The target is a DHH family phosphoesterase from Bacillaceae: LAVSVNIAKFKGELLSSLEPRESGLAVFKLPKELLNEYGVSADETHTFVGIAGDIKGIHAWVFFVEEEDVIRVRLRSKGPVINEVAAQFNGGGHPMASGAKVYSWDEADQLIESLDQVCREFEG

The starting binder was a nanobody: QVQLVESGGGLVQPGRSLRLSCAASGYTLSLSVVAWYRQAPGKQRELVASIYGRSSINYADSVKGRFTISRDNGKNTVYLQMNSLKPEDTAVYYCNVDAFEYWGQGTQVTVSS

The site combined a helix bearing target His46, a basic strand (Arg72, Arg74, Arg76), and a glycine-rich loop running through His94 into another strand. Both chains are numbered sequentially, without antibody conventions, and all mutations are the binder's. Every structure and binding effect here was computed, not measured.

## Trial 1: CDR1 and CDR3

Thr28Tyr + Phe100Ile + Glu101Tyr replaced residues touching, respectively, target Leu1, Gly91 and Gly92, and Arg72 and Arg74. The variant ranked better and became the baseline. Tyr28 reached target His46 and Thr47, Ile100 lay along target residues 99–101, and Tyr101 traded a salt bridge for packing on target Lys101 and hydrogen bonds to the target backbone. Broader packing may explain the gain.

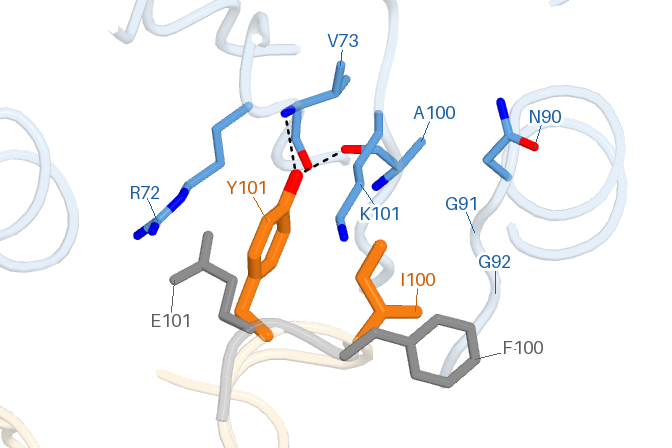
Phe100Ile + Glu101Tyr, with old side chains gray, new ones orange, and target residues, including Arg72 and Lys101, blue. Dashes in these pictures mark polar contacts in a single prediction; the text follows the consensus of the predictions, so the two can differ.

## Trial 2: Positions 58, 100, 101

Asn58Ile + Ile100Leu + Tyr101Glu altered contacts with target Pro95, Gly91 and Lys101. Computed binding fell sharply. Glu101 bridged to target Arg72 and Arg74, but lost tyrosine's hydrogen bonds and approached target Glu67, whose like charge may have repelled it.

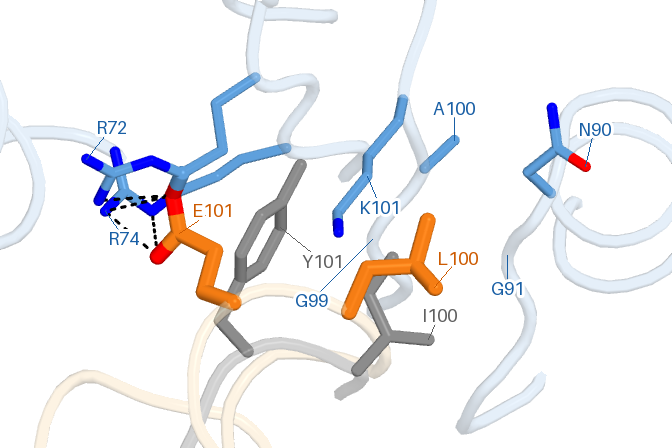
Ile100Leu + Tyr101Glu beside target Arg72, Arg74 and Lys101.

## Trial 3: Positions 31, 52

Before Leu31Ile + Tyr52Asp, the leucine touched target His46 and Thr47, and the tyrosine covered target Arg76, His94, Met96 and Ala97. The pair came out ahead in the prediction and was kept. Ile31 added target Leu1, while Asp52 touched only target His94. A smaller, acidic residue may suit this basic neighborhood.

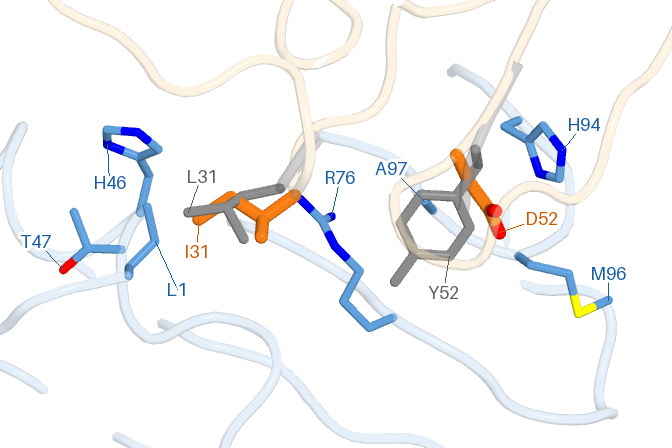
Leu31Ile + Tyr52Asp with target His46, Arg76 and His94.

## Trial 4: Positions 56, 99, 102

Ser56Thr + Ala99Tyr + Tyr102Gly changed a serine bonded to target His94, an alanine against target Ser98, and a tyrosine hydrogen-bonded to target Asp43 and Arg72. It ranked far worse and could not be placed reliably. Crowding at 99 or lost bonds at 102 are plausible causes.

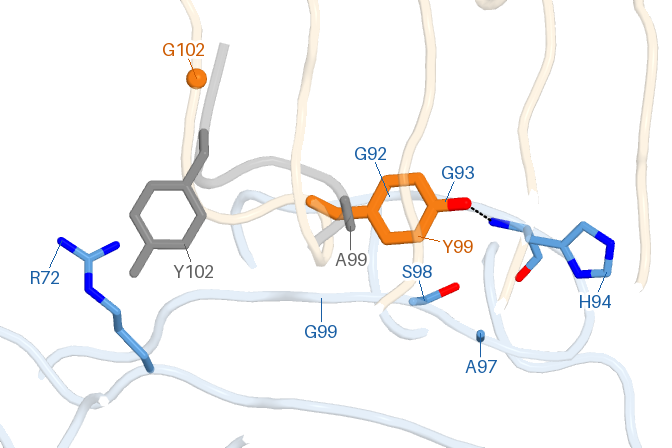
Ala99Tyr + Tyr102Gly near target Arg72 and Ser98.

## Trial 5: Positions 56, 58

In Ser56Arg + Asn58Tyr, the serine's backbone had bonded to target His94, while the asparagine only grazed that loop. Computed binding went up, making this the baseline. Arg56 kept that bond, added another to target Ser77's backbone and lay against target Met96. Tyr58 rested on target Pro95. Longer side chains probably gripped the loop more fully.

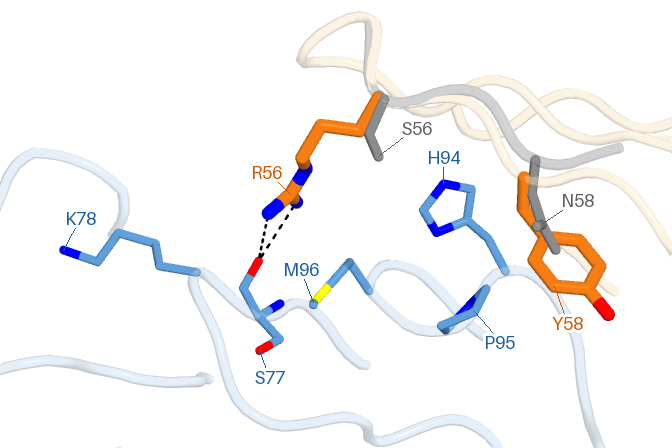
Ser56Arg + Asn58Tyr with target Ser77, Pro95 and Met96.

## Trial 6: Positions 32, 57

Ser32Asp + Ile57His replaced residues that brushed target His46 and His94. The design fell far behind in the prediction. Asp32 formed a salt bridge with target Arg76, but the binder shifted and CDR1 lost hydrogen bonds to target His46 and Arg74, possibly outweighing it.

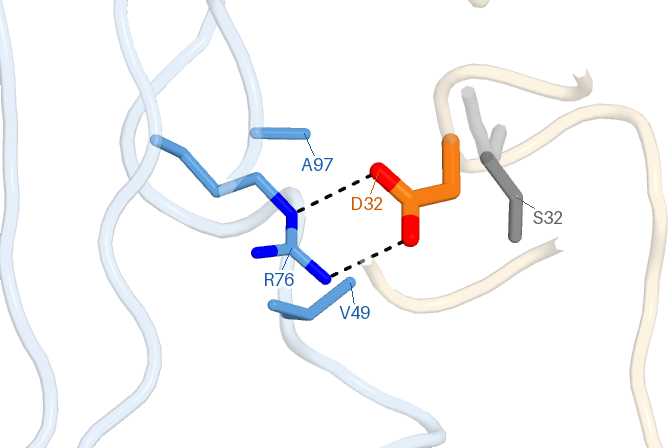
Ser32Asp near target Val49 and Arg76, with the old binder laid onto the new pose.

## Trial 7: Positions 98, 101

Asp98Glu + Tyr101Leu changed the acid pairing with target Arg72, Arg74 and Arg76, and the ring against target Arg72 and Lys101. It ranked far worse, with no dependable binding geometry. Glutamate may be too long, and leucine lacks tyrosine's hydrogen-bonding hydroxyl.

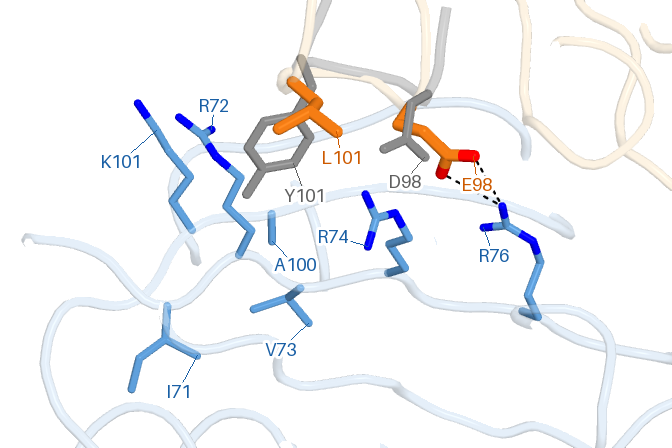
Asp98Glu + Tyr101Leu beside target Arg72, Arg74 and Arg76.

## Trial 8: Positions 27, 54, 56

Tyr27Lys + Arg54Tyr + Arg56Leu affected, in order, contacts with target His46 and Arg74, a faint touch on target Gly53, and bonds to target Ser77 and His94. Computed binding dropped steeply, leaving the pose uncertain. Losing hydrogen-bonding side chains at 27 and 56 may have contributed.

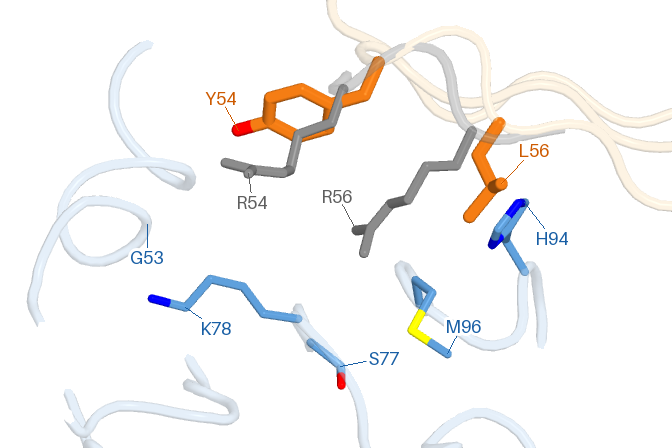
Arg54Tyr + Arg56Leu near target Gly53, Ser77 and Met96.

## Trial 9: Positions 32, 33, 54

Ser32Thr + Val33Met + Arg54Gln replaced two marginal contacts and a valine seated on target His94 and Ala97. The variant ranked far worse and found no convincing placement. Methionine may have overfilled the valine's space.

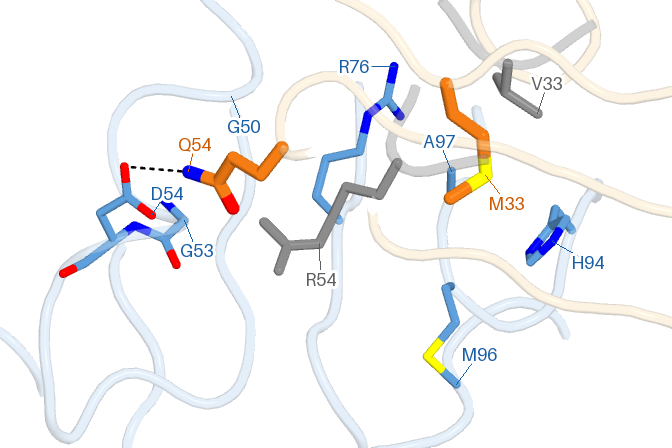
Val33Met + Arg54Gln with target Gly53, His94 and Ala97.

## Trial 10: Positions 50, 51, 99

Ser50Thr + Ile51Val + Ala99Leu changed two residues near target His94 and the alanine on target Ser98. It was predicted to diminish binding greatly. Leu99 reached target Ala97, while binder Val33 and Asp52 lost their packing, suggesting that the extra bulk displaced them.

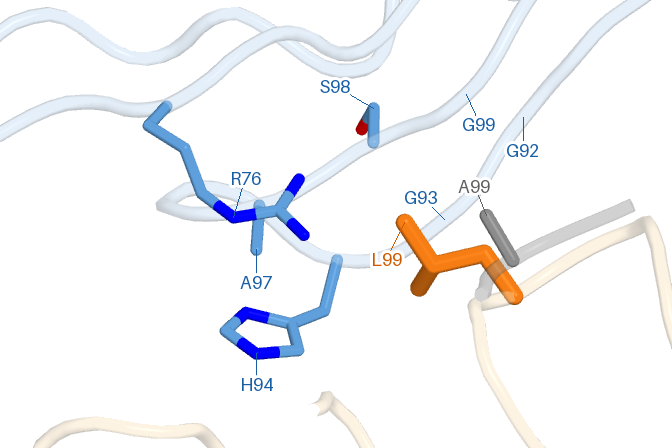
Ala99Leu beside target His94, Ala97 and Ser98.

## Trial 11: Positions 52, 58, 100

Asp52Tyr + Tyr58Asn + Ile100Gly replaced side chains resting on target His94, Pro95 and residues 99–101. Computed binding went far down, and no clear pose emerged. Stripping away nonpolar surface at 58 and 100 is one possible reason.

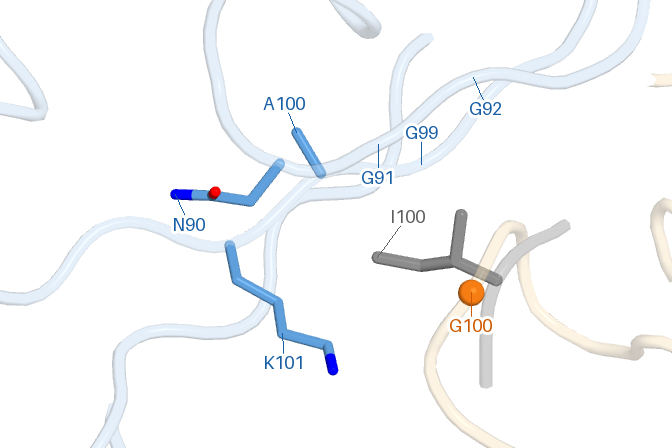
Ile100Gly near target Gly91, Ala100 and Lys101.

## Trial 12: Three tyrosines

Tyr28Arg + Tyr58Gln + Tyr102Trp exchanged rings that contacted target Thr47, Pro95 and Arg72, respectively. The result ranked far worse. Its placement was too uncertain for contacts to explain why.

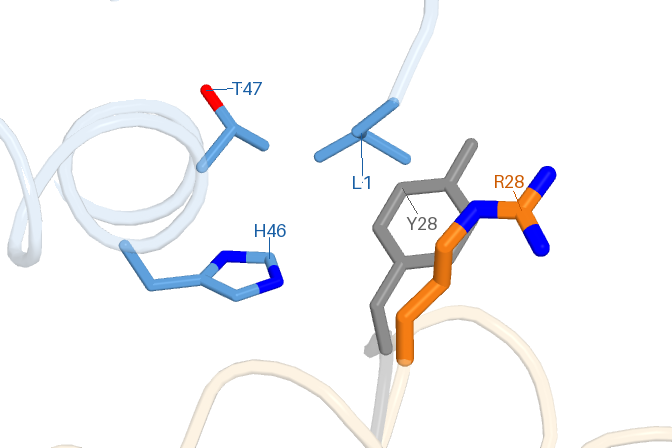
Tyr28Arg near target His46 and Thr47, with the variant laid onto the earlier pose.

## Trial 13: Positions 54, 102

Arg54Asn + Tyr102Arg changed a residue skimming target Gly53 and one bonded to target Asp43 and Arg72. It came out far behind in the prediction, without a trustworthy pose. The new arginine may have been repelled by target Arg72.

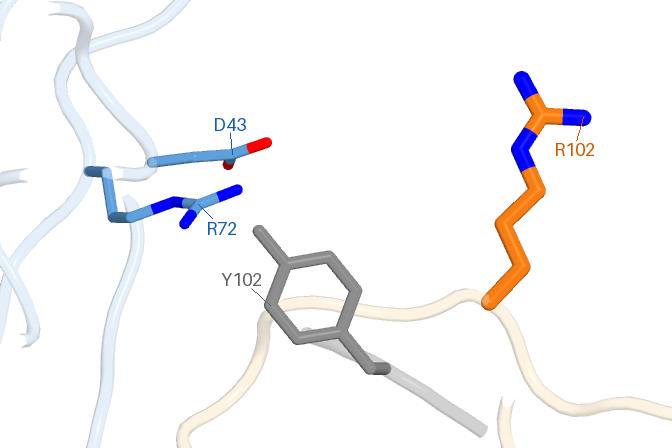
Tyr102Arg near target Asp43 and Arg72, with the variant laid onto the earlier pose.

## Trial 14: Positions 52, 101

Asp52Pro + Tyr101Gly replaced the acid on target His94 and the ring on target Arg72 and Lys101. Computed binding fell heavily. Pro52 kept its contact, but Gly101 scarcely reached the target, and binder Arg56 released target Ser77 and Met96. Either loss could account for the drop.

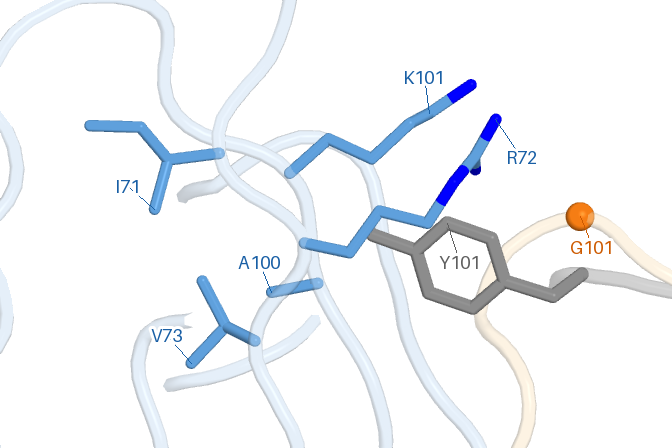
Tyr101Gly beside target Arg72, Ala100 and Lys101.

## Trial 15: Positions 28, 51, 99

Tyr28Arg + Ile51Val + Ala99Gly altered contacts with the target helix, His94 (faintly) and Ser98. It ranked far worse. Arg28 retained only target Leu1, and Gly99 made only glancing contacts, so both positions probably lost useful packing.

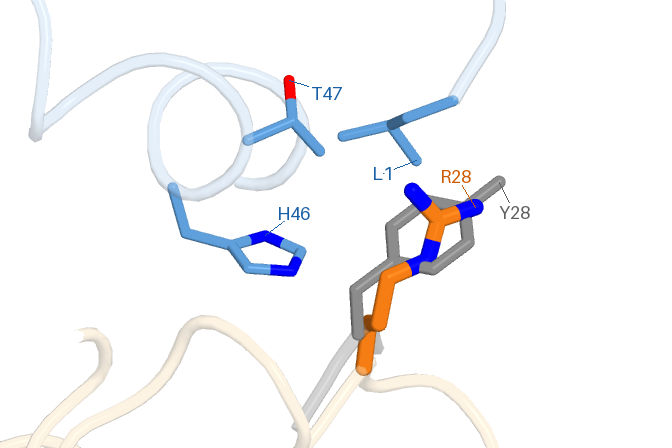
Tyr28Arg with target Leu1, His46 and Thr47.

## Trial 16: Positions 50, 101, 102

Ser50Thr + Tyr101Leu + Tyr102Leu changed the serine on target His94 and both tyrosines around target Arg72. It was predicted to diminish binding severely, and its pose was unresolved. Nonpolar bulk alone may not replace rings that also hydrogen-bond.

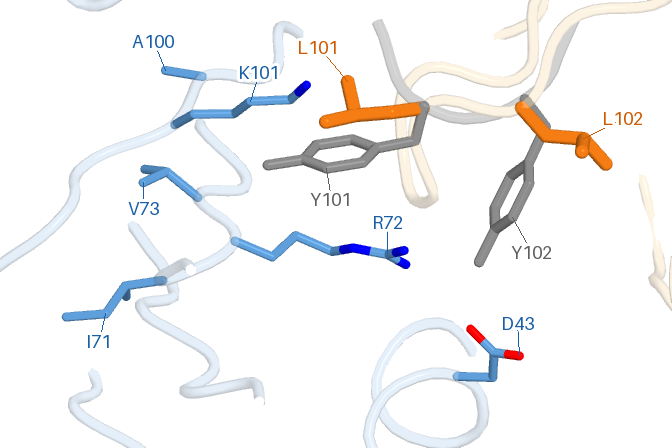
Tyr101Leu + Tyr102Leu near target Asp43 and Arg72, with the variant laid onto the earlier pose.

## Trial 17: Positions 29, 31, 32

Leu29Gly + Ile31Leu + Ser32Asp replaced a leucine without steady contact, an isoleucine on target His46 and Thr47, and a serine grazing that histidine. It ranked better and became the baseline. Asp32 paired with target Arg76, Leu31 disengaged, and binder Tyr28 gained packing on target Glu44 and His46. Since Ser32Asp also appeared in trial 6, context seems decisive: glycine may have let CDR1 adjust, or Ile57His may have caused the earlier loss.

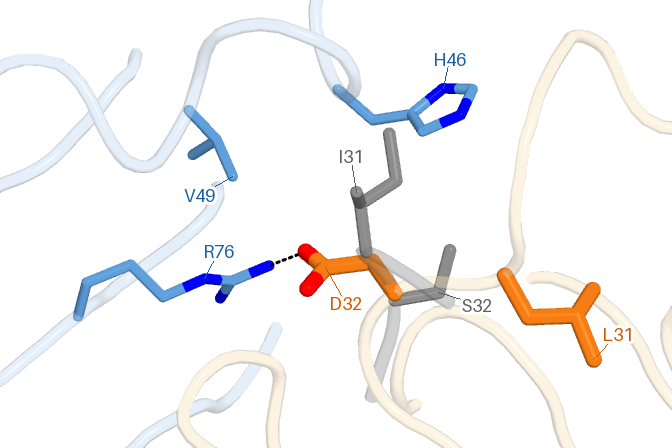
Ile31Leu + Ser32Asp near target His46 and Arg76, with the old binder laid onto the new pose.

## Trial 18: Positions 28, 51

Tyr28His + Ile51Val changed the ring on target Glu44, His46 and Thr47, and a residue hardly touching target His94. Computed binding was about unchanged, and the baseline stood. His28 lost the packing but kept its backbone bond to target His46, which may matter more.

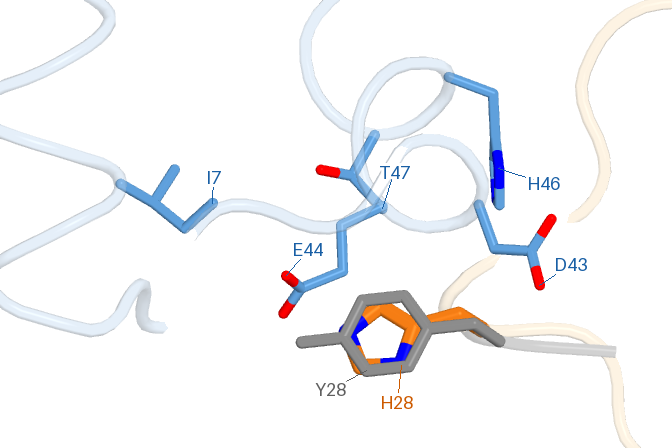
Tyr28His beside target Glu44, His46 and Thr47.

## The resulting design

The best design came from trial 17 and ranked far better than the start: QVQLVESGGGLVQPGRSLRLSCAASGYYGSLDVVAWYRQAPGKQRELVASIDGRSRIYYADSVKGRFTISRDNGKNTVYLQMNSLKPEDTAVYYCNVDAIYYWGQGTQVTVSS

It carried Thr28Tyr + Leu29Gly + Ser32Asp + Tyr52Asp + Ser56Arg + Asn58Tyr + Phe100Ile + Glu101Tyr, and its interface was confidently predicted.

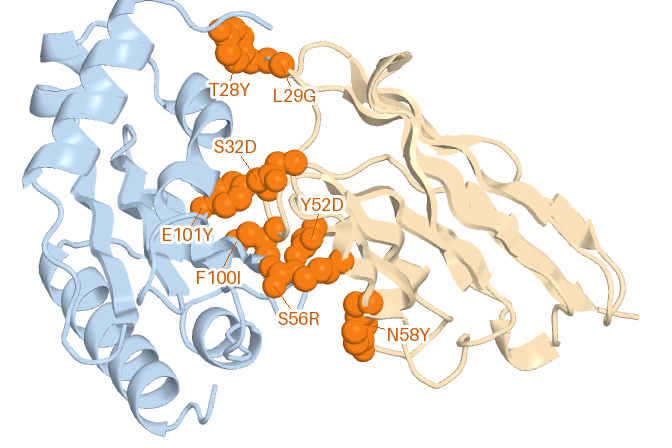
The final complex, with the target pale blue, the binder pale orange, and side chains differing from the start as orange spheres.

## What this target wants

The predictions favor aspartates at binder positions 32 and 98, facing target Arg76 and Arg74, and tyrosines at 101 and 102 around target Arg72. Along the target's His94 loop and following strand, they favor compact binder residues (Val33, Ser50, Asp52, Ala99), flanked by a long hydrogen-bonding Arg56, aromatic Tyr58 and aliphatic Ile100. At the target helix, they favor binder Tyr27, with tyrosine or histidine at 28.

They argue against resizing binder Ala99, placing glycine at 100–102 or glutamate at 101, and putting positive charge at 27, 28 or 102. Because every trial combined mutations, each single-position preference remains an inference.